# A nanobody against a fungal lipocalin-like protein

A loop tryptophan, followed closely by a pair of glutamates, was the landmark of this site on a lipocalin-like domain-containing protein from Aspergillaceae. Every structure and binding effect described here was computed, and none was measured.

Target sequence: MGSQHDIEQALLGSWSLLEFRSQLQDGGEMFPMGKGARGIINYNPNGRMSVQLQPAVIKKVKETVNDLLAYTGRYSVETKSDGSVMVKHHLELCSWPEEDGSYQSRKVELFENQLVLSSPAPLNVEGIAQRIVLRWQKIE

Starting nanobody: EVQLVESGGGLVQAGGSLRLSCVASGITFYSWLLAWYRQPPGNERDWVATIAGSFTNYADSVKGRFTVSRDNAKNTLYLQMNSLEPEDTATYYCWDYNKDIWGQGTLVTVSS

In silico complex, binder last:
């Protein structure tokens, strides 16, 4: 694992969503937003980020603005005492207005040209790292 | 500060129905993406259903029997569970994606 500075530098740029998955008890995978969910997340050098996230399109369902999560805000990176790296998103403007001013924390893992953002530590179950995982591919 | 509180669990015979509720306490609000998970006795937490905007999706084991919905005016997430089977026995949890917070759970026991 590189230094915190190295991780911050590696985050910079644009990423497209490869999958949004939930890990099953038996090691299988479920796709809570459907296979084919789409997304783009951007991390900028000025400390700002943006994301667009959309569930898989169902052929007979009309698309609406309510089927897209889009937000902009700030981010910061933090290394925990156990060595894990977190990114915090401070949502300043969200397509779902109830999210304005809220915070998200996600565990960060980087592999070559892929970024994995996942749920932080569990409340009371050791399977937290296996519950929700978003895997992203570097665009640039 | 912010809590999710599930309710509506209980003992029910196979074939019966229950409606679970999840209410967010505090000053705000529902996130765009909410989900239900369940933890059967002695097992890990499994995904059950998701609502994201108007989009809904379900685990195969509950598809056609469970319906997730929400009432934004009441800040409440629902899970309507029909045609319950003993295999549905579990503690049910709601989850808020953006805040990454969980409720404390509500126990559903389905007797044969």
């Amino acid at each position: 694992m590189g230094s915190q500075h190295d991780i911050e530098q590696a985050l910079l740029g644009s990423w497209s969503l490869l999958e949004f998955r939930s890990q099953l008890q038996d090691g299988g995978e479920m796709f809570p937003m459907g296979k084919g969910a789409r997304g783009i997340i951007n991390y900028n050098p000025n400390g700002r980020m943006s994301v667009q996230l959309q569930p898989a399109v169902i052929k007979k369902v009309k698309e609406t603005v309510n089927d897209l999560l889009a937000y902009t805000g700030r981010y910061s990176v933090e290394t925990k005492s156990d060595g894990s790296v977190m990114v915090k998103h401070h949502l300043e403007l969200c397509s779902w207005p109830e999210e304005d001013g809220s915070y998200q924390s996600r565990k960060v893992e980087l592999f070559e040209n892929q970024l994995v953002l996942s749920s932080p530590a569990p409340l009371n179950v050791e399977g937290i790292a296996q519950r929700i995982v978003l895997r992203w591919q570097k665009i640039e | 500060e912010v809590q999710l509180v599930e309710s509506g669990g209980g003992l029910v015979q196979a074939g019966g129905s229950l409606r679970l509720s999840c209410v967010a306490s505090g000053i705000t609000f529902y996130s765009w993406l909410l989900a239900w998970y369940r933890q059967p006795p002695g097992n890990e937490r499994d995904w059950v259903a998701t609502i994201a905007g108007s989009f809904t999706n379900y685990a195969d084991s509950v598809k056609g029997r469970f319906t997730v919905s929400r009432d934004n005016a009441k800040n409440t997430l629902y899970l309507q569970m029909n045609s319950l089977e003993p295999e549905d026995t579990a503690t049910y949890y709601c989850w808020d994606y953006n805040k990454d917070i969980w409720g404390q759970g509500t126990l559903v026991t389905v007797s044969s």

Numbering runs sequentially along each chain, not by an antibody scheme. Every swap was made in the binder, on the best design so far, called the current lead. Initially, binder Trp32 lay against the landmark, target Trp96, with CDR2 near target Pro55 and Asp67, and CDR3 near target Arg106.

## CDR3 and the target's strands

Between the starting design and the Asn98Met/Asp100Glu variant, the better predicted binder was the variant. Asn98 had hydrogen-bonded to target Glu99 and Gln104, whereas Met98 only grazed target Leu69. Asp100 had rested on target Ser119 and Pro120; Glu100, one methylene longer, formed a salt bridge with target Arg106 and packed on Ile132. That reach plausibly helped, though neither swap was tested alone. The variant became the current lead.

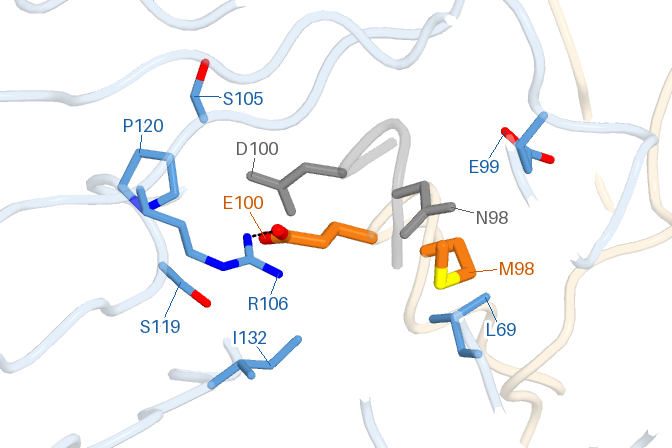
Asn98Met/Asp100Glu near target Leu69, Glu99, Arg106 and Ile132, with old side chains gray, new ones orange and target residues blue. Throughout, dashed lines are the polar contacts of just the one model drawn; the text goes by what most predictions agree on, which may be fewer bonds.

## CDR2 and the target's loops

Judged against the current lead, Gly53Ile/Phe55Glu conferred diminished predicted binding. Gly53 had hardly touched the target, and Phe55 had covered target Met33 and Pro55. In a shifted pose, Ile53 took over that patch, while Glu55 moved to target Met30 and Phe31. Placing a carboxylate among such greasy side chains may have been costly.

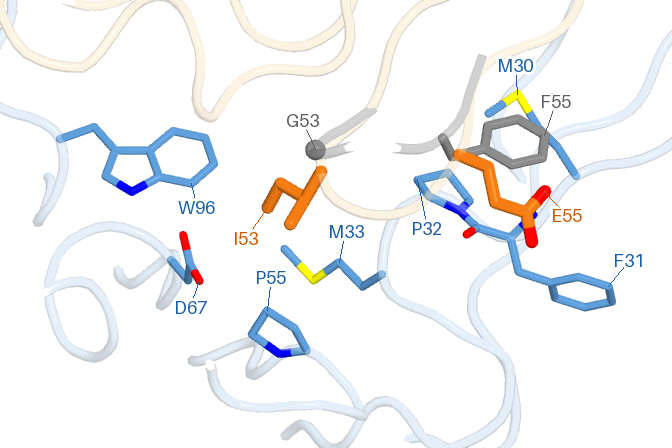
Gly53Ile/Phe55Glu near target Met30, Phe31, Met33 and Pro55, with the old binder laid onto the new pose.

The Gly53Ser/Phe55Leu variant showed greatly reduced binding in the model. Ser53 added a hydrogen bond to target Asp67, and Leu55 kept target Pro55 but exchanged Met33 for Val57, Ile58 and Asp67. These reasonable-looking contacts did not explain so large a drop.

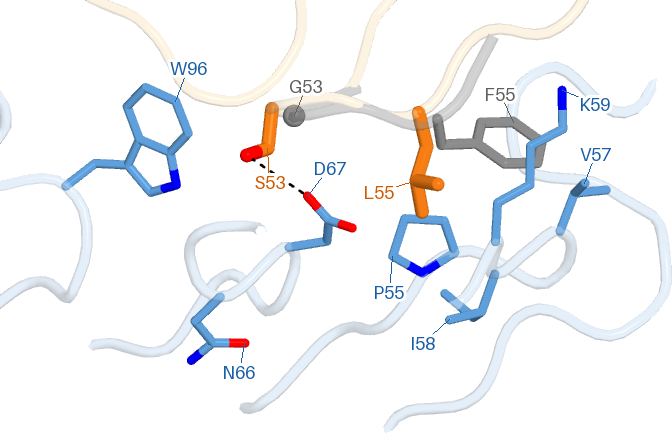
Gly53Ser/Phe55Leu near target Pro55, Val57, Ile58 and Asp67.

## CDR3 at positions 97 and 100

With Tyr97Lys/Glu100Leu in place, the target was predicted to be engaged far worse than by the current lead. Tyr97 had packed against target Ser22, Pro32 and Ile132, and Glu100 had paired with target Arg106. The variant could not be placed reliably, so its contacts were unknown.

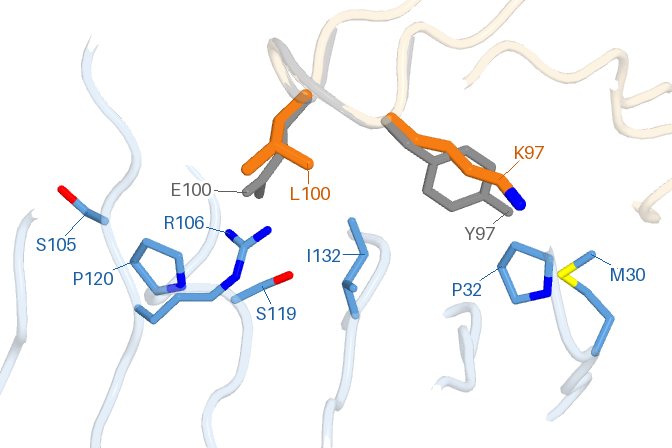
Tyr97Lys/Glu100Leu near target Pro32, Arg106 and Ile132, with the variant laid onto the earlier design's pose.

## CDR1 and its neighbors

Between the current lead and the Tyr30His/Thr50Ser variant, neither was predicted to bind better. His30 lay against target Trp96 and Glu98 like the tyrosine, but hydrogen-bonded to Glu98 instead of Trp96. Ser50 stayed on target Pro32 and added a bond to its backbone. Neither swap was kept.

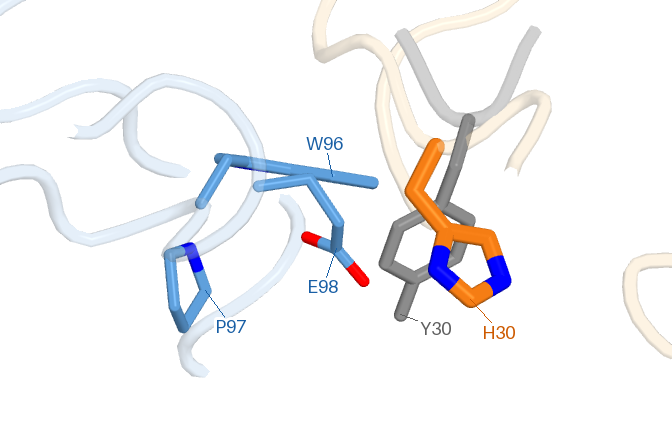
Tyr30His beside target Trp96, Pro97 and Glu98.

Relative to the current lead, Phe29Tyr conferred improved predicted binding. Phe29 had only brushed target Glu98, Tyr29 made no consistent contact, and binder Ser31 lost its hydrogen bond to target Glu99. The contacts left the gain unexplained, but the swap joined the current lead.

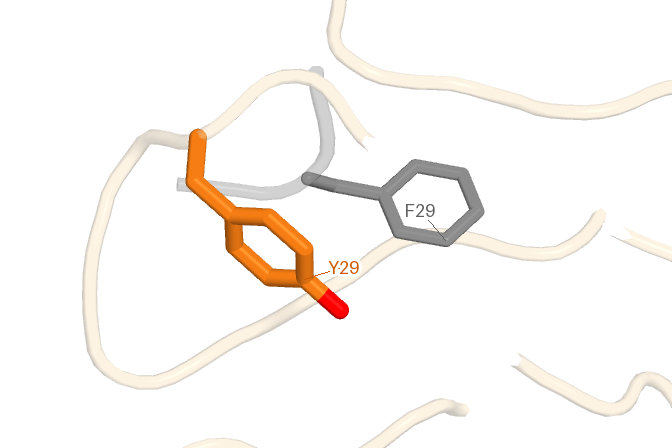
Phe29Tyr, with no target residue close enough to be drawn.

The Ile27Arg variant showed essentially unchanged predicted binding. Ile27 had barely reached target Glu99, and Arg27 found no lasting partner. An opposite charge merely in the neighborhood apparently bought nothing, and Ile27 stayed.

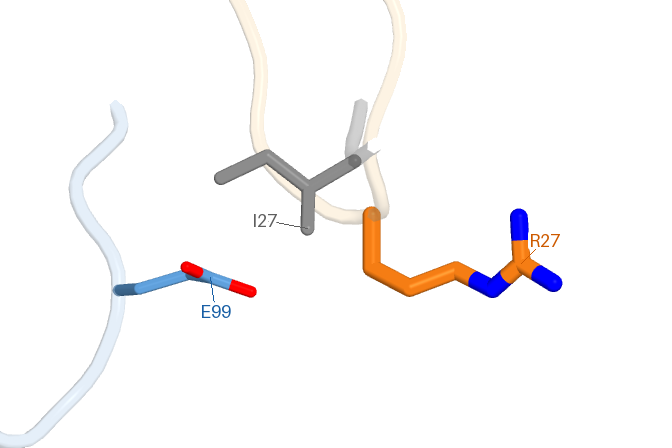
Ile27Arg near target Glu99.

## The aromatic rings of CDR2 and CDR3

With Phe55Tyr/Tyr97Pro in place, modelled binding was far worse than the current lead's. Tyr55 covered target Met33 and Pro55 just as phenylalanine had. Pro97 kept target Ile132 but lost Ser22 and Pro32. Proline also constrains the backbone, making it the likelier culprit.

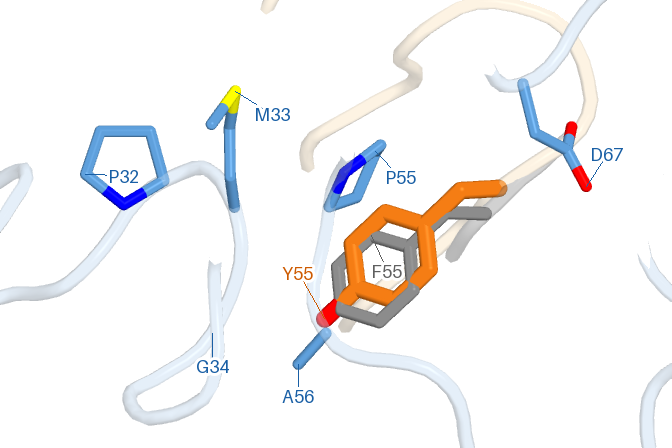
Phe55Tyr near target Met33, Gly34 and Pro55.

Between the current lead and the Gly53Arg/Tyr97Met variant, the current lead was by far the better predicted binder. The pose shifted, and Arg53, unlike the glycine, hydrogen-bonded to the backbone of target Asn66 and Ser95 and packed on Trp96. Met97 lay on target Phe20, abandoning the tyrosine's partners. Either swap could have been responsible.

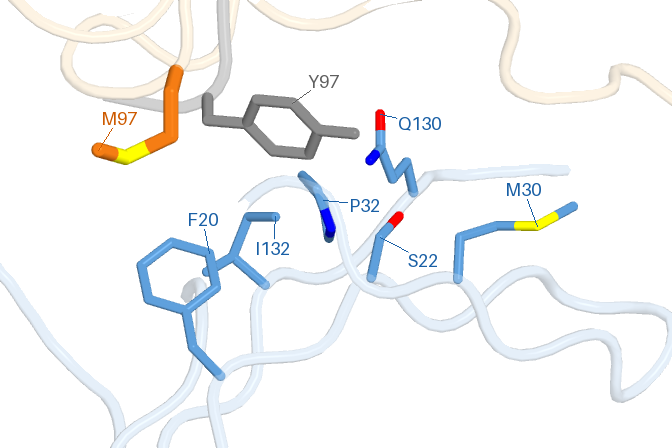
Tyr97Met near target Phe20, Ser22, Pro32 and Ile132.

## The sites at target Trp96 and Arg106

Judged against the current lead, Tyr30Gly/Glu100Leu conferred diminished computed binding. In this lead, Tyr30 had only skimmed target Trp96 and Pro97, and Gly30 made no steady contact. In a different pose, Leu100 packed on target Phe20, Arg106 and Ile132, but could supply neither the salt bridge nor glutamate's hydrogen bond to target Ser119. That loss, or glycine's flexibility, may have hurt.

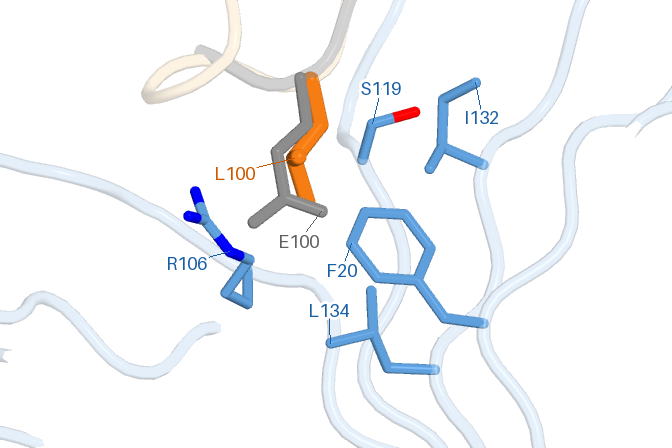
Glu100Leu near target Phe20, Arg106 and Ile132, with the old binder laid onto the new pose.

The Tyr30Leu variant showed improved predicted binding. Where tyrosine had made only glancing contact, Leu30 hydrogen-bonded to target Trp96 through its backbone. Binder Tyr29 and Ser31 also gained hydrogen bonds to target Glu99, suggesting that leucine helped seat the whole loop. This became the current lead.

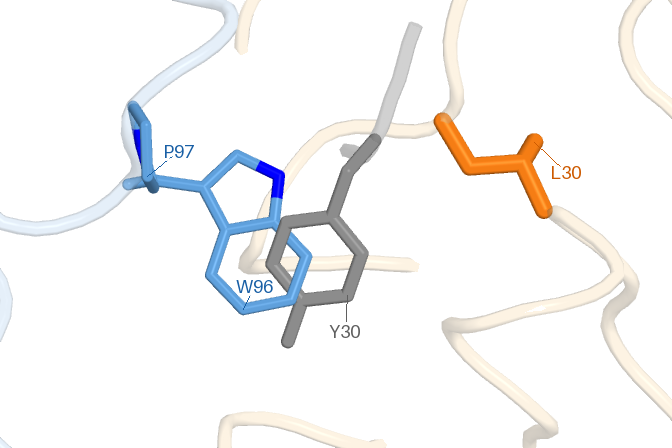
Tyr30Leu beside target Trp96 and Pro97.

With Met98Asn/Glu100Asp in place, the target was predicted to be engaged far worse than by the current lead. Met98 had packed on target Gln104 and bonded to it through its backbone; in a shifted pose, Asn98 hydrogen-bonded to target Glu99, Ser102 and Gln104. Asp100, however, lost target Arg106 and Ile132. Restoring the starting residues thus supported the Met98/Glu100 pair again, without separating their roles.

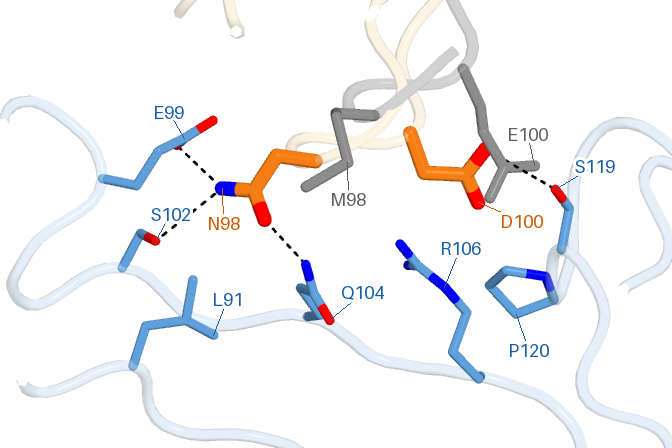
Met98Asn/Glu100Asp near target Glu99, Gln104, Arg106 and Ser119.

## CDR3 beside target Pro32 and Ile132

Between the current lead and the Tyr97Arg variant, the predictions strongly favored the current lead. No trustworthy pose emerged to show what replaced the ring's packing on target Ser22, Pro32 and Ile132. This swap isolated position 97, and the poor predictions for variants carrying lysine, proline or methionine were likewise consistent with a need for the ring.

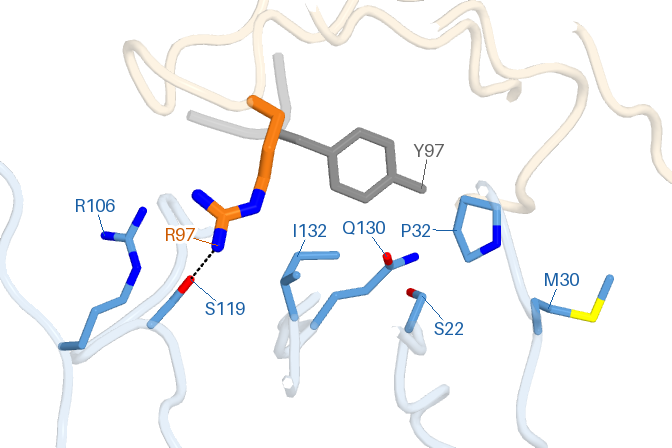
Tyr97Arg near target Ser22, Pro32, Arg106 and Ile132.

## CDR1 and the paired glutamates

Against the current lead, Tyr29His/Ser31Arg conferred diminished predicted binding. Tyr29 had packed on target Glu98 and Glu99, and both old residues had hydrogen-bonded to Glu99. His29 scarcely touched Glu98, while Arg31 leaned on it without forming a salt bridge. Losing the hydroxyl bonds plausibly contributed.

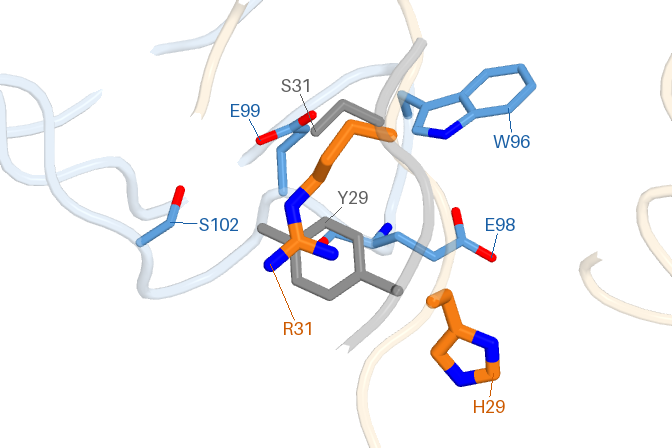
Tyr29His/Ser31Arg near target Trp96, Glu98 and Glu99.

The Tyr29Asp variant showed reduced modelled binding. Asp29 still touched target Glu98 but lost Glu99, although binder Lys99 gained a salt bridge there. Like histidine, aspartate probably lacked tyrosine's reach, and it also brought negative charge to an acidic patch.

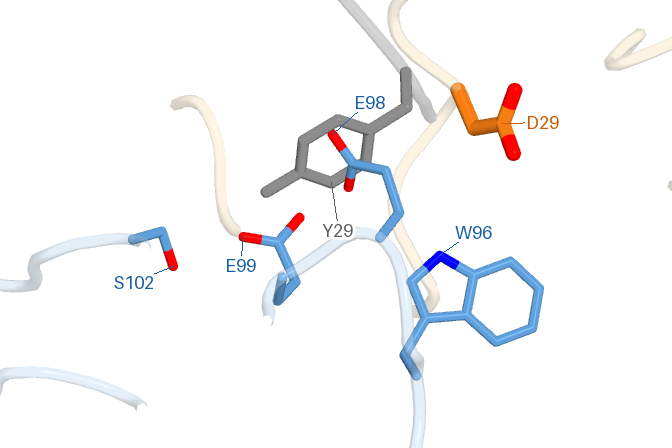
Tyr29Asp near target Glu98, Glu99 and Ser102.

## The base of CDR3

With Trp95Arg in place, the target was predicted to be engaged about as well as by the current lead. Arg95 packed on target Gln130 like the tryptophan, adding hydrogen bonds to its backbone and to target Ser22. Binder Tyr37 meanwhile lost target Leu24 and Gln130, perhaps offsetting those gains. Trp95 was retained.

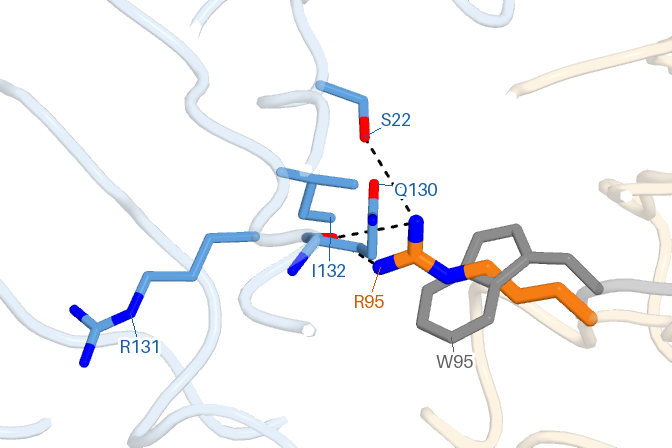
Trp95Arg near target Ser22, Gln130 and Ile132.

## The hydrophobic patch around target Met33

Between the current lead and the Trp32Phe/Phe55Tyr variant, neither was the better predicted binder. Phe32 lost target Pro55 but kept the tryptophan's packing on Met33, Asp67, Leu68, Leu69 and Trp96. Tyr55 stayed on target Met33 and Pro55, trading Ala56 for a hydrogen bond to the Gly34 backbone. Similar rings seemed sufficient, and the current lead stood.

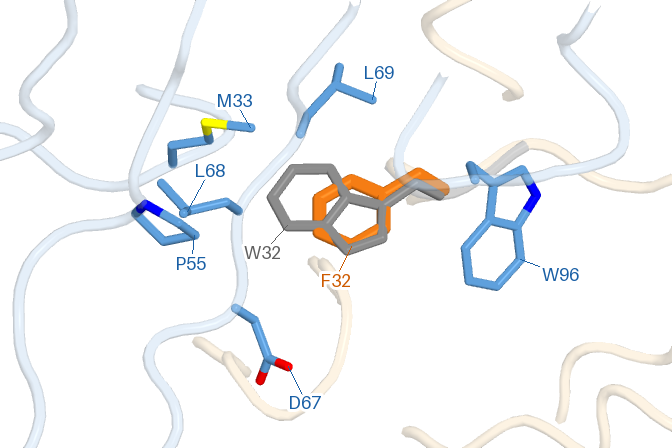
Trp32Phe among target Met33, Pro55, Leu68, Leu69 and Trp96.

## What the target wanted from a binder

The best design carried Phe29Tyr/Tyr30Leu/Asn98Met/Asp100Glu. It was predicted to bind far better than the start, with a confidently modelled interface.

Final nanobody: EVQLVESGGGLVQAGGSLRLSCVASGITYLSWLLAWYRQPPGNERDWVATIAGSFTNYADSVKGRFTVSRDNAKNTLYLQMNSLEPEDTATYYCWDYMKEIWGQGTLVTVSS

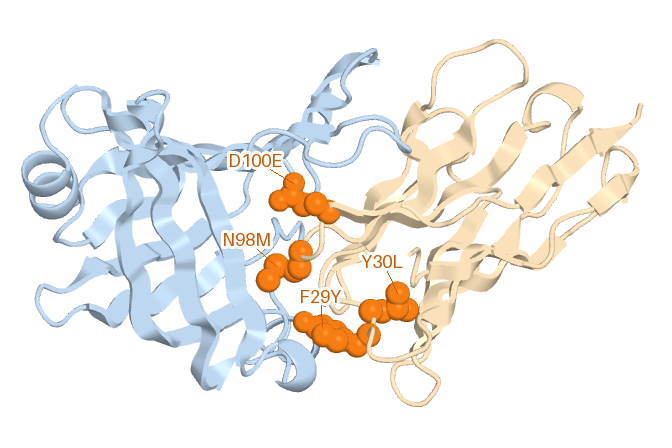
The final complex, with the target pale blue, the binder pale orange and side chains differing from the start as orange spheres.

The predictions favored aromatic rings on the target's nonpolar surfaces: binder Trp32 or Phe32 between target Met33 and Trp96, binder Phe55 or Tyr55 over target Met33 and Pro55, and binder Tyr97 against target Pro32 and Ile132. In CDR3 they also favored Met98 together with Glu100, an acid long enough to reach target Arg106. In CDR1 they favored Leu30 beside target Trp96, with the hydroxyls of binder Tyr29 and Ser31 directed at target Glu99. Binder positions 27 and 95 tolerated arginine.

The predictions argued against replacing binder Tyr97, especially with a basic residue, and against aspartate at position 29. Variants that altered binder Gly53, Phe55's aromatic character or Glu100 also fared worse, though always with another swap present. Extra hydrogen bonds alone were a poor guide to predicted binding.